Minibinder variants against regulatory protein RecX

The target was regulatory protein RecX from Actinomycetota.

Target sequence: MSKADISSGGESVLDAAYRMLRHRERSTSEVSERLEAAGFADAERENAIETLVRTGLLDDVRFAELRARSLAERGAGDARIRHELRRTGIASESIEDALETVEPEADRAQSVVLRRGPGLKTARFLHGKGFSEEIVAGVVAGGDGDELG

Starting binder sequence: SKKAKKKRMLAALAKYIKENKKAIKEYKVLLAGEPSPGTPNGKEYSLMIRILVLGLRRIIEKYKKVAAR

Modelled complex:
């Protein structure tokens, strides 16, 4: 019955999705958008997403944790991580859960301060990386008396 | 609480592992019932097995990570 509703491109919706996912984690929103761009109808996309979630091939919680860790390893602060995860369609509760799996922002900022010294220059660097305002303010306030080597 | 959340997550992952293993077995039976794996149904069953196997690997890896927290 649904054969007539499928794209005439020869590839099933699940086959296309499998190709998108076999080597890379993706969010539900990313896969849905890519399937839409490939011409698959709304009902096909909804059914495919449901199957991929049930099988564990798609998992937004797992995706969020992997993306948050990757962003943190590249030097991003928590504000940047939240922004990026929101853009990929991740729910706020999952964003906060993902951040709990990453080294605390304060500890990551301290590592930067140890390498670059405290003070306004380092505060600007951290601000540009998307560290929270509390962290950035603390780096400025500590610049005169709290050098760490 | 974080401990209660961990326990619920592990239970859900364990259920998914069991369900995926069962589904893989069922699709293997369906595939074996085709005249050849190259029939339209055979290709569909083979694709589902690949999806389930990859998904199962990811669920198991997630389970291990949660358990280690």
């Amino acid at each position: 019955m649904s054969k007539a509703d499928i794209s005439s491109g020869g590839e099933s919706v699940l086959d296309a999705a499998y190709r998108m996912l076999r080597h890379r984690e993706r969010s539900t929103s990313e896969v849905s958008e890519r399937l839409e761009a490939a011409g698959f109808a709304d009902a096909e996309r909804e059914n495919a997403i449901e199957t991929l979630v049930r099988t564990g091939l798609l998992d937004d919680v797992r995706f969020a944790e992997l993306r948050a860790r990757s962003l943190a390893e590249r030097g991003a602060g928590d504000a940047r991580i939240r922004h990026e995860l929101r853009r990929t369609g991740i729910a706020s509760e999952s964003i906060e859960d993902a951040l709990e799996t990453v080294e605390p922002e304060a500890d990551r900022a301290q590592s930067v301060v140890l390498r670059r010294g405290p003070g306004l220059k380092t505060a600007r660097f951290l601000h540009g990386k998307g560290f929270s305002e509390e962290i950035v303010a603390g780096v400025v306030a500590g610049g005169d008396g709290d050098e760490l080597g | 609480s974080k401990k209660a959340k961990k326990k619920r997550m592990l239970a859900a992952l364990a259920k998914y592992i069991k369900e995926n293993k069962k589904a893989i077995k069922e699709y293997k039976v369906l595939l074996a019932g085709e005249p050849s794996p190259g029939t339209p149904n055979g290709k569909e069953y083979s694709l589902m097995i690949r999806i389930l196997v990859l998904g199962l690997r990811r669920i198991i890896e997630k389970y291990k990570k949660v358990a280690a927290r």

Every statement about binding came from a predicted interface, so structures and outcomes alike were computed, not measured.

Trial 1 made two replacements in the starting binder, M48G and R58M. The predicted outcome for binding was a steep decline. Binder M48 had rested against target T51. Binder R58 had hydrogen-bonded to the backbone of target L21 and L57, formed a salt bridge with E25, and lain against E25, L57 and R62. The variant could not be placed reliably on the target, and the cost of each replacement remained unknown.

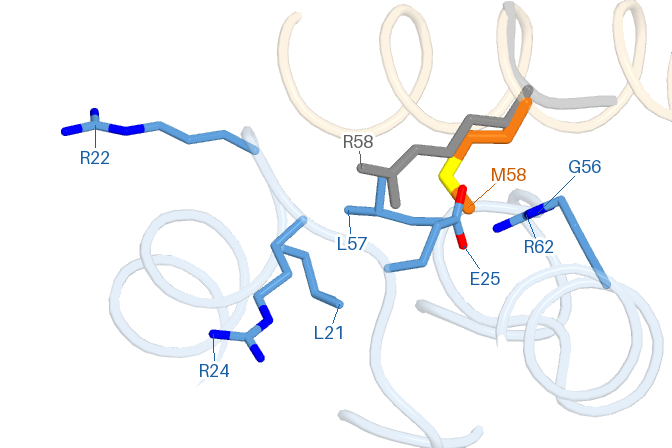
R58M overlaid on the earlier pose near target L21, E25, L57 and R62, with the old side chain gray, the new one orange and target residues blue. Here and below, any dashes link polar atoms that lie close in one sampled model; a bond that most other predictions lack is treated as absent in the text.

What I51N and R58Q did in trial 2 was sharply reduce predicted binding. Binder I51 had sat among target L14, Y18, T55 and L57, a largely hydrophobic patch that probably suited a polar asparagine poorly. No dependable pose emerged, however, and R58Q could also have contributed.

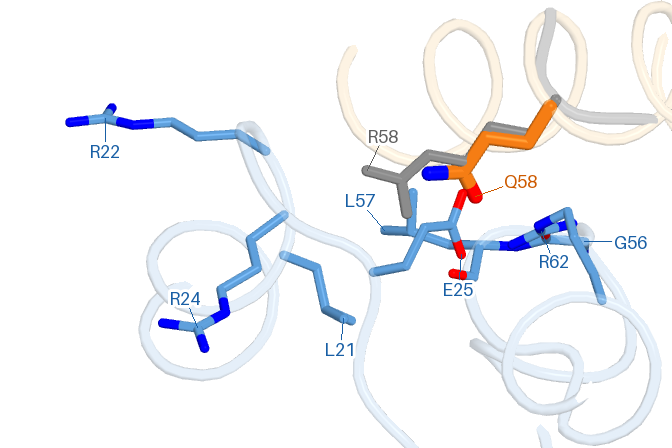
R58Q overlaid on the earlier pose near target L21, E25 and L57.

Trial 3, L56Q with R58D, was predicted to be strongly affinity-reducing. Binder L56 had only grazed target T55, while an aspartate at binder position 58 would have brought negative charge near target E25. Repulsion was plausible, but there was no trustworthy pose to confirm it.

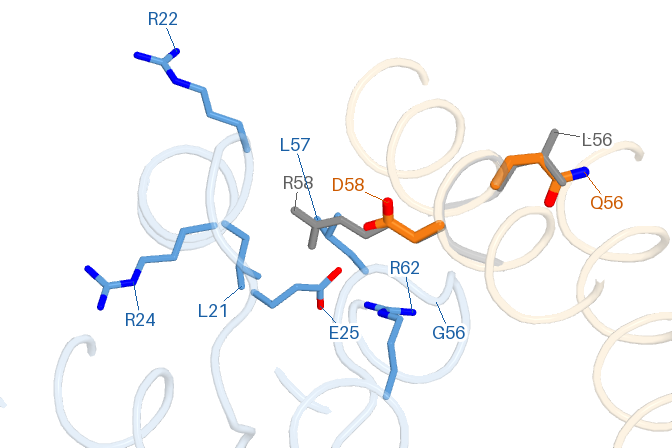
R58D and L56Q overlaid on the earlier pose, with target E25, L57 and R62.

Trial 4 introduced G55A and R58E, and the outcome was a large decline in computed binding. Binder G55 had lightly brushed target T55, G56 and L57. Alanine might have crowded that spot, and glutamate might have repelled target E25, but the variant's placement was too uncertain to tell.

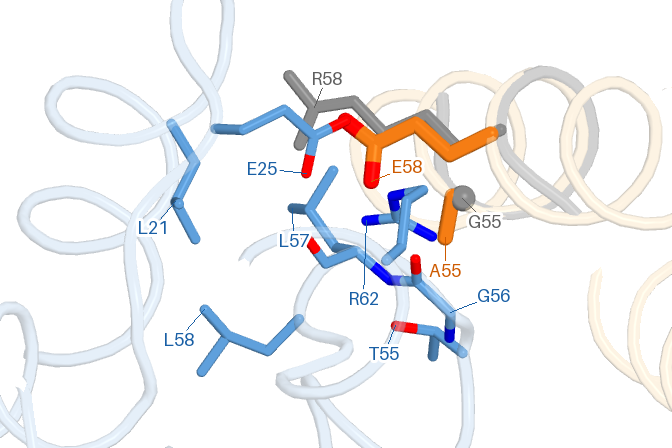
R58E and G55A overlaid on the earlier pose near target E25, T55, G56 and L57.

In trial 5, Y16R alone greatly boosted predicted binding over the starting design. Binder Y16, in the first helix, had made no lasting contact with the target, whereas arginine hydrogen-bonded to the backbone of target V53. Its long reach probably gave that helix an extra anchor. This variant became the best design so far.

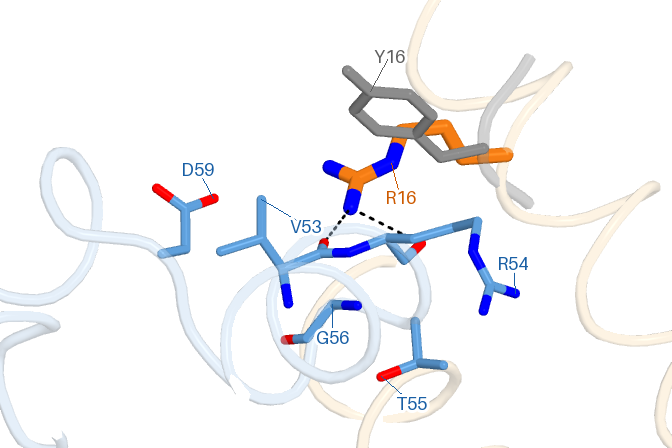
Y16R beside target V53, R54 and D59.

Trial 6, R58F, was roughly affinity-neutral in the prediction and was not kept. Phenylalanine still lay against target E25, L57 and R62, but gave up arginine's hydrogen bonds and salt bridge. Binder K62 and R69 also lost their salt bridges to target E65. Retained packing, perhaps with relief from the positive charge of target R62, seemed to be enough here.

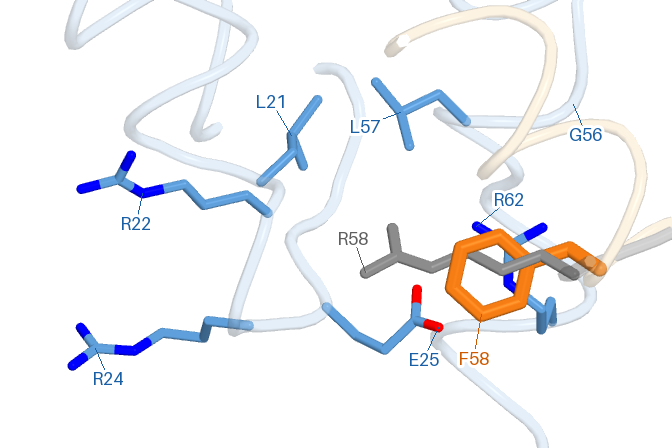
R58F among target E25, L57 and R62.

Trial 7 brought in R16H and R58N, and modelled binding fell steeply. Histidine hydrogen-bonded to the backbone of target R54 instead of V53. Asparagine bonded to the backbone of target G56 and touched R62, but lost L21, E25 and L57. Both side chains may have been too short, though neither was tested alone.

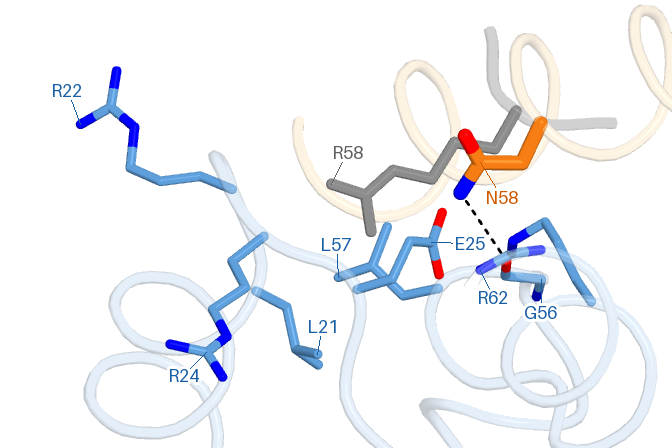
R58N near target E25, G56 and R62.

What R50K and K62Q did in trial 8 was improve predicted binding. Binder K50 leaned on target Y18, as arginine had. Binder Q62 traded a salt bridge with target E65 for a hydrogen bond and settled against target R62. A neutral amide may have suited those mixed charges, but the credit belonged to the pair. Both replacements joined R16 in the best design so far.

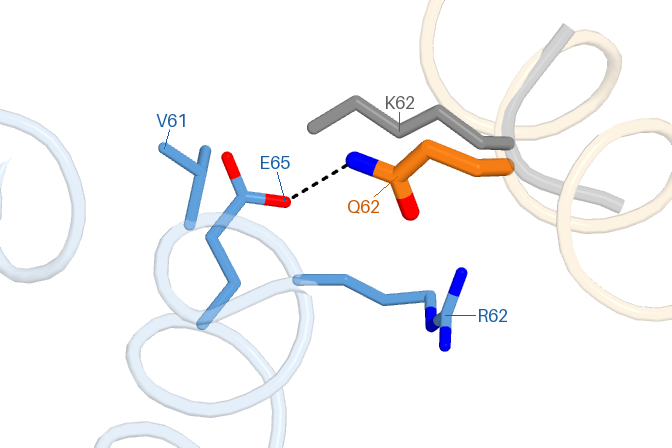
K62Q beside target V61, R62 and E65.

Trial 9, R57Y with K65R, was predicted to be about affinity-neutral, and neither was retained. Binder position 57 had no stable target contact before or after. Binder R65 met target L66 more fully than lysine had, but approached the positive target R62, and binder Q62 lost its hydrogen bond. Those costs may have offset the packing and a new salt bridge from binder K5 to target E100.

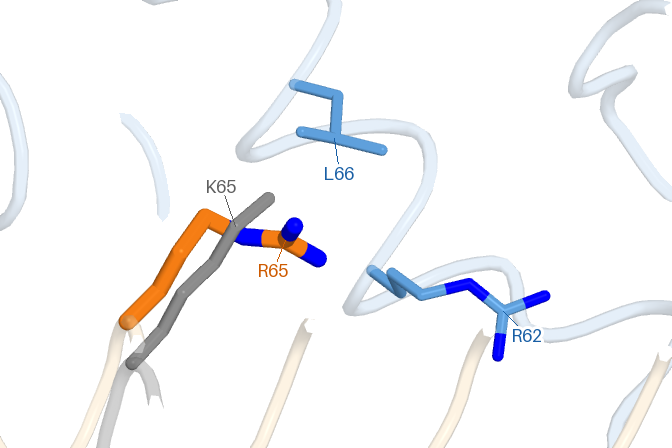
K65R near target R62 and L66.

Trial 10 made the replacements N20Q and L47Y. The outcome was a large drop in expected binding. Binder Q20 preserved the backbone hydrogen bond to target T55. Binder L47 had fitted against target L14, D15 and Y18; tyrosine added a hydrogen bond to D15 but lost Y18, as did binder I51. Disturbed packing around target Y18 seemed the likelier cause.

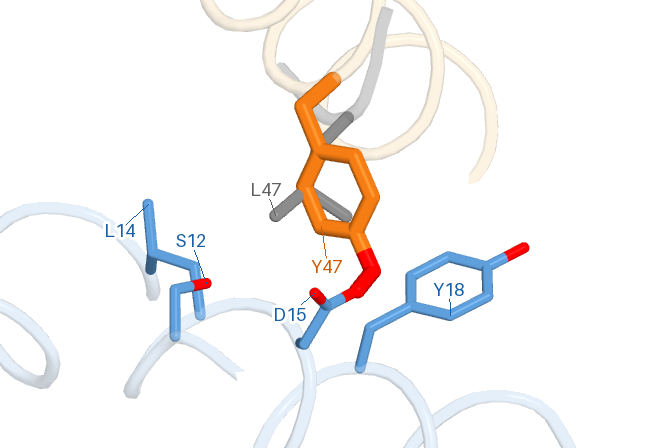
L47Y beside target L14, D15 and Y18.

In trial 11, K65R by itself left predicted binding about where it was and was set aside. Arginine again rested on target L66 near the like charge of target R62. Binder K5 gained its salt bridge to target E100 while binder Q62 lost its hydrogen bond to target E65, apparently an even exchange.

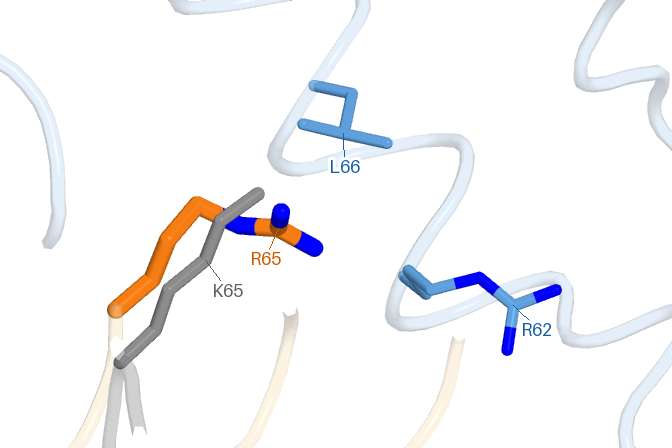
K65R with target R62 and L66.

Trial 12, V53S with K65R, was computed to be essentially affinity-neutral and was not adopted. Neither valine nor serine at binder position 53 held a target contact, which probably explained the tolerance. Binder R65 behaved as before, and the hydrogen bond from binder Q62 again disappeared.

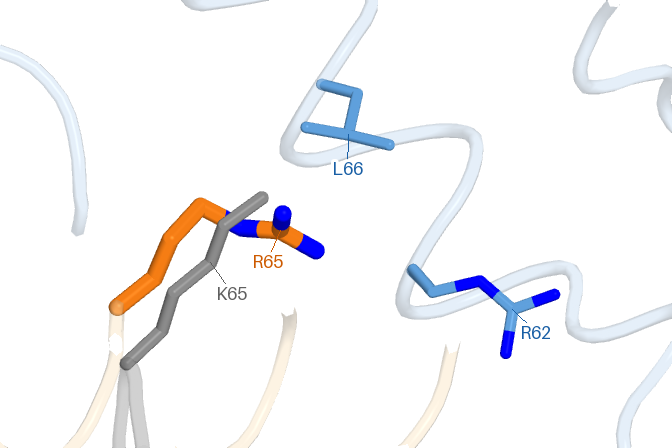
K65R alongside target R62 and L66.

Trial 13 introduced I59L and Q62W, with no real change in predicted binding. Leucine touched target G56 just as isoleucine had. Tryptophan spread over target D59, V61, R62 and E65 and kept a hydrogen bond to E65. The contacts did not explain why this broader coverage brought no gain, and the pair was not kept.

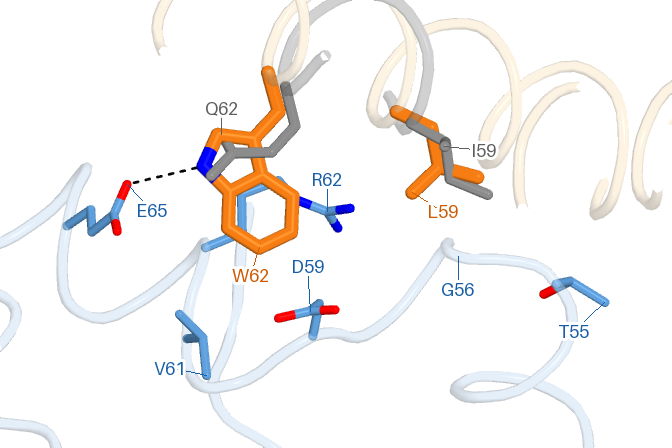
Q62W and I59L near target G56, D59, V61, R62 and E65.

What K50M and G55N did in trial 14 was greatly weaken modelled binding. Methionine lost the contact with target Y18. Asparagine hydrogen-bonded to the backbone of target T55 and pressed on L57, but the binder shifted, separating its K5, L47 and M48 from target D97, L14 and T51, respectively. A side chain in place of glycine may have prevented the helix from seating closely.

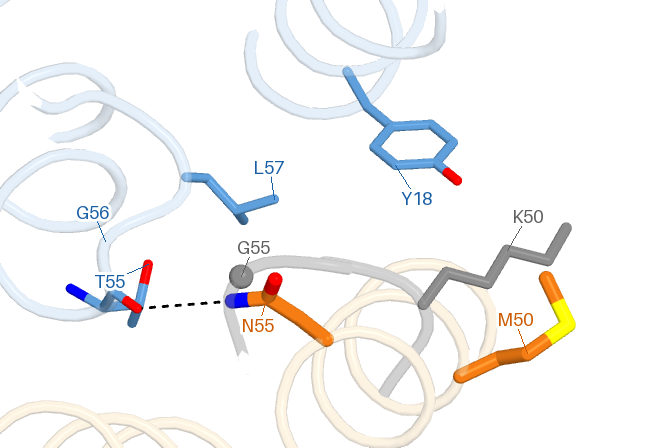
G55N and K50M near target Y18, T55 and L57.

Trial 15, R58K with Q62H, was close to affinity-neutral in the prediction and was not carried forward. Lysine lost the backbone hydrogen bond to target L21 but preserved arginine's packing and its salt bridge to target E25. Histidine reproduced glutamine's contacts with target R62 and E65. Both appeared to be adequate substitutes, even though binder L47 slipped off target Y18.

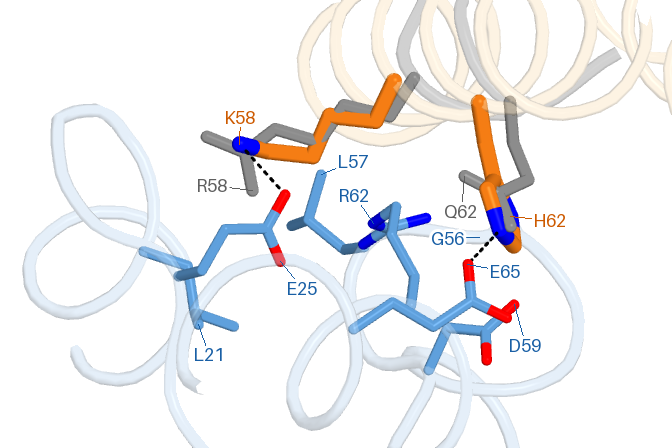
R58K and Q62H beside target E25, L57, R62 and E65.

Trial 16 made the replacements L47K and G55Y, and predicted binding declined sharply. Lysine formed a salt bridge with target D15 but left Y18, while tyrosine lodged against target Y18 and L57. The binder moved, its R16 losing a hydrogen bond to target V53 and a salt bridge to D59, and its K5 parting from target D97. Bulk at binder position 55 was a likely cause, though L47K may have contributed.

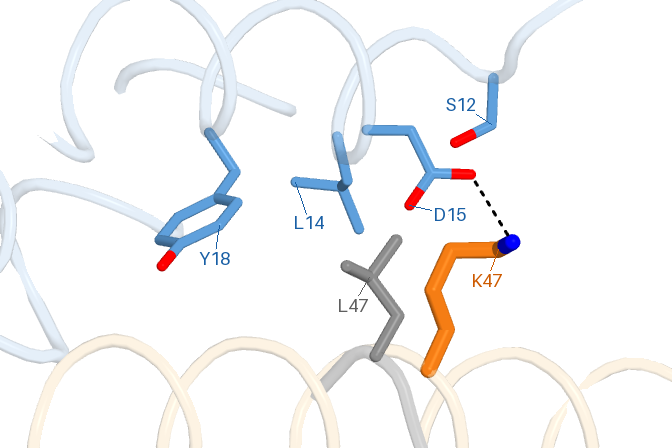
L47K near target S12, L14, D15 and Y18.

In trial 17, G55F alone severely reduced computed binding. The ring reached target Y18, L21 and L57, but the binder was displaced, and its R16 and K5 again lost their former partners. This isolated replacement suggested that glycine's small size mattered more than the hydrophobic contacts a ring could add.

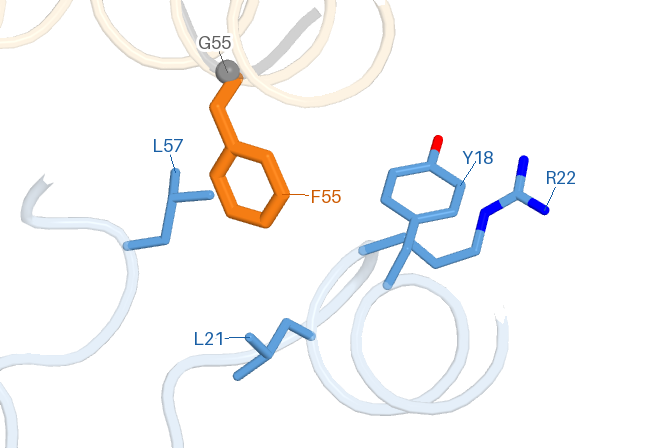
G55F near target Y18, L21 and L57, with the old binder overlaid on the new pose.

Trial 18, K65R with R69Q, was predicted to be roughly affinity-neutral and was left out. Binder Q69 gave up the salt bridge to target E65 and touched T101, while binder R65 lay on target L66 near the positive target R69. Binder Q62 lost its hydrogen bond, and binder K5 paired with target E100. The bonds to target E65 therefore seemed replaceable.

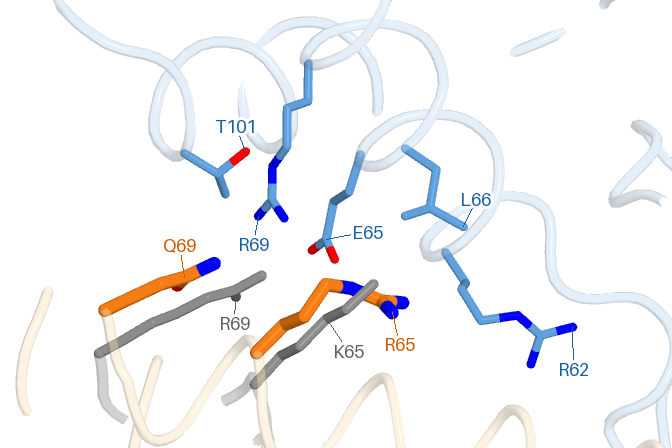
K65R and R69Q near target E65, L66, R69 and T101.

Trial 19 introduced L52I and R58K. The outcome was little change in expected binding, and neither was kept. Isoleucine took over leucine's contact with target T55, and lysine again lay against target E25, L57 and R62 with the salt bridge intact. These conservative replacements apparently preserved what mattered.

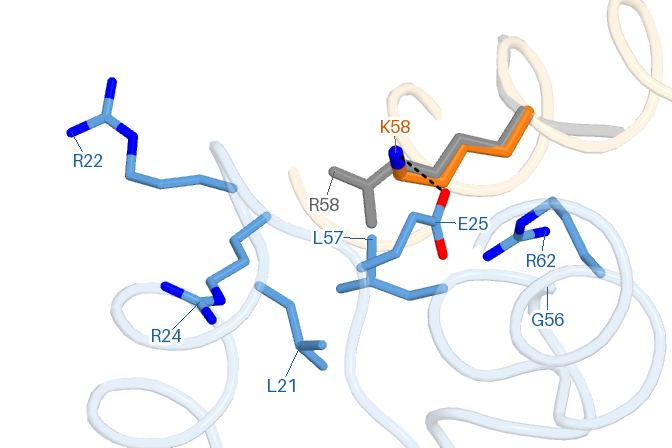
R58K among target E25, L57 and R62.

The best design overall came from trial 8 and carried Y16R, R50K and K62Q. It had a confidently modelled interface and was predicted to bind far better than the start.

Final binder sequence: SKKAKKKRMLAALAKRIKENKKAIKEYKVLLAGEPSPGTPNGKEYSLMIKILVLGLRRIIEQYKKVAAR

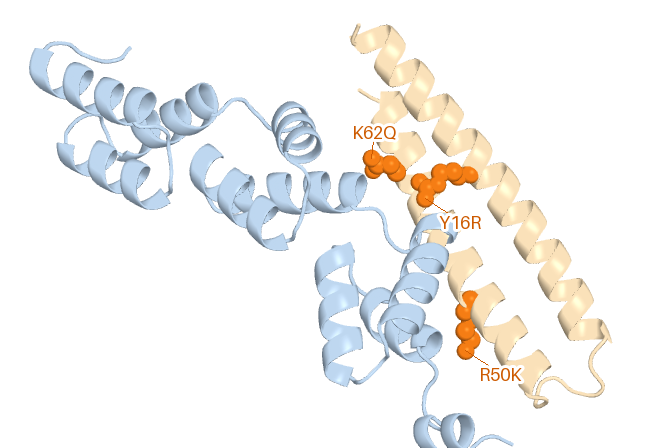
The whole final complex, with the target pale blue, the binder pale orange and the side chains from Y16R, R50K and K62Q as orange spheres.

The predictions favored a second helix that laid hydrophobic binder residues L47, M48, I51, L52 and L54 across the surface around target L14, Y18, T51, T55 and L57, with glycine at binder position 55. On the first helix they favored arginine at position 16, within reach of target V53 and D59, the only replacement that helped when tried alone. Binder position 58 accepted arginine, lysine or phenylalanine, all of which lay against target E25, L57 and R62. Binder K50 and Q62 were favored together, and position 62 also accepted histidine or tryptophan, both able to hydrogen-bond to target E65.

The predictions argued most directly against bulk at binder position 55. They also disfavored variants with acidic residues, amides or methionine at 58, tyrosine or lysine at 47, glycine at 48 or asparagine at 51, although each of those came with a second replacement. Changes at binder positions 53, 57, 65 and 69 offered no predicted gain.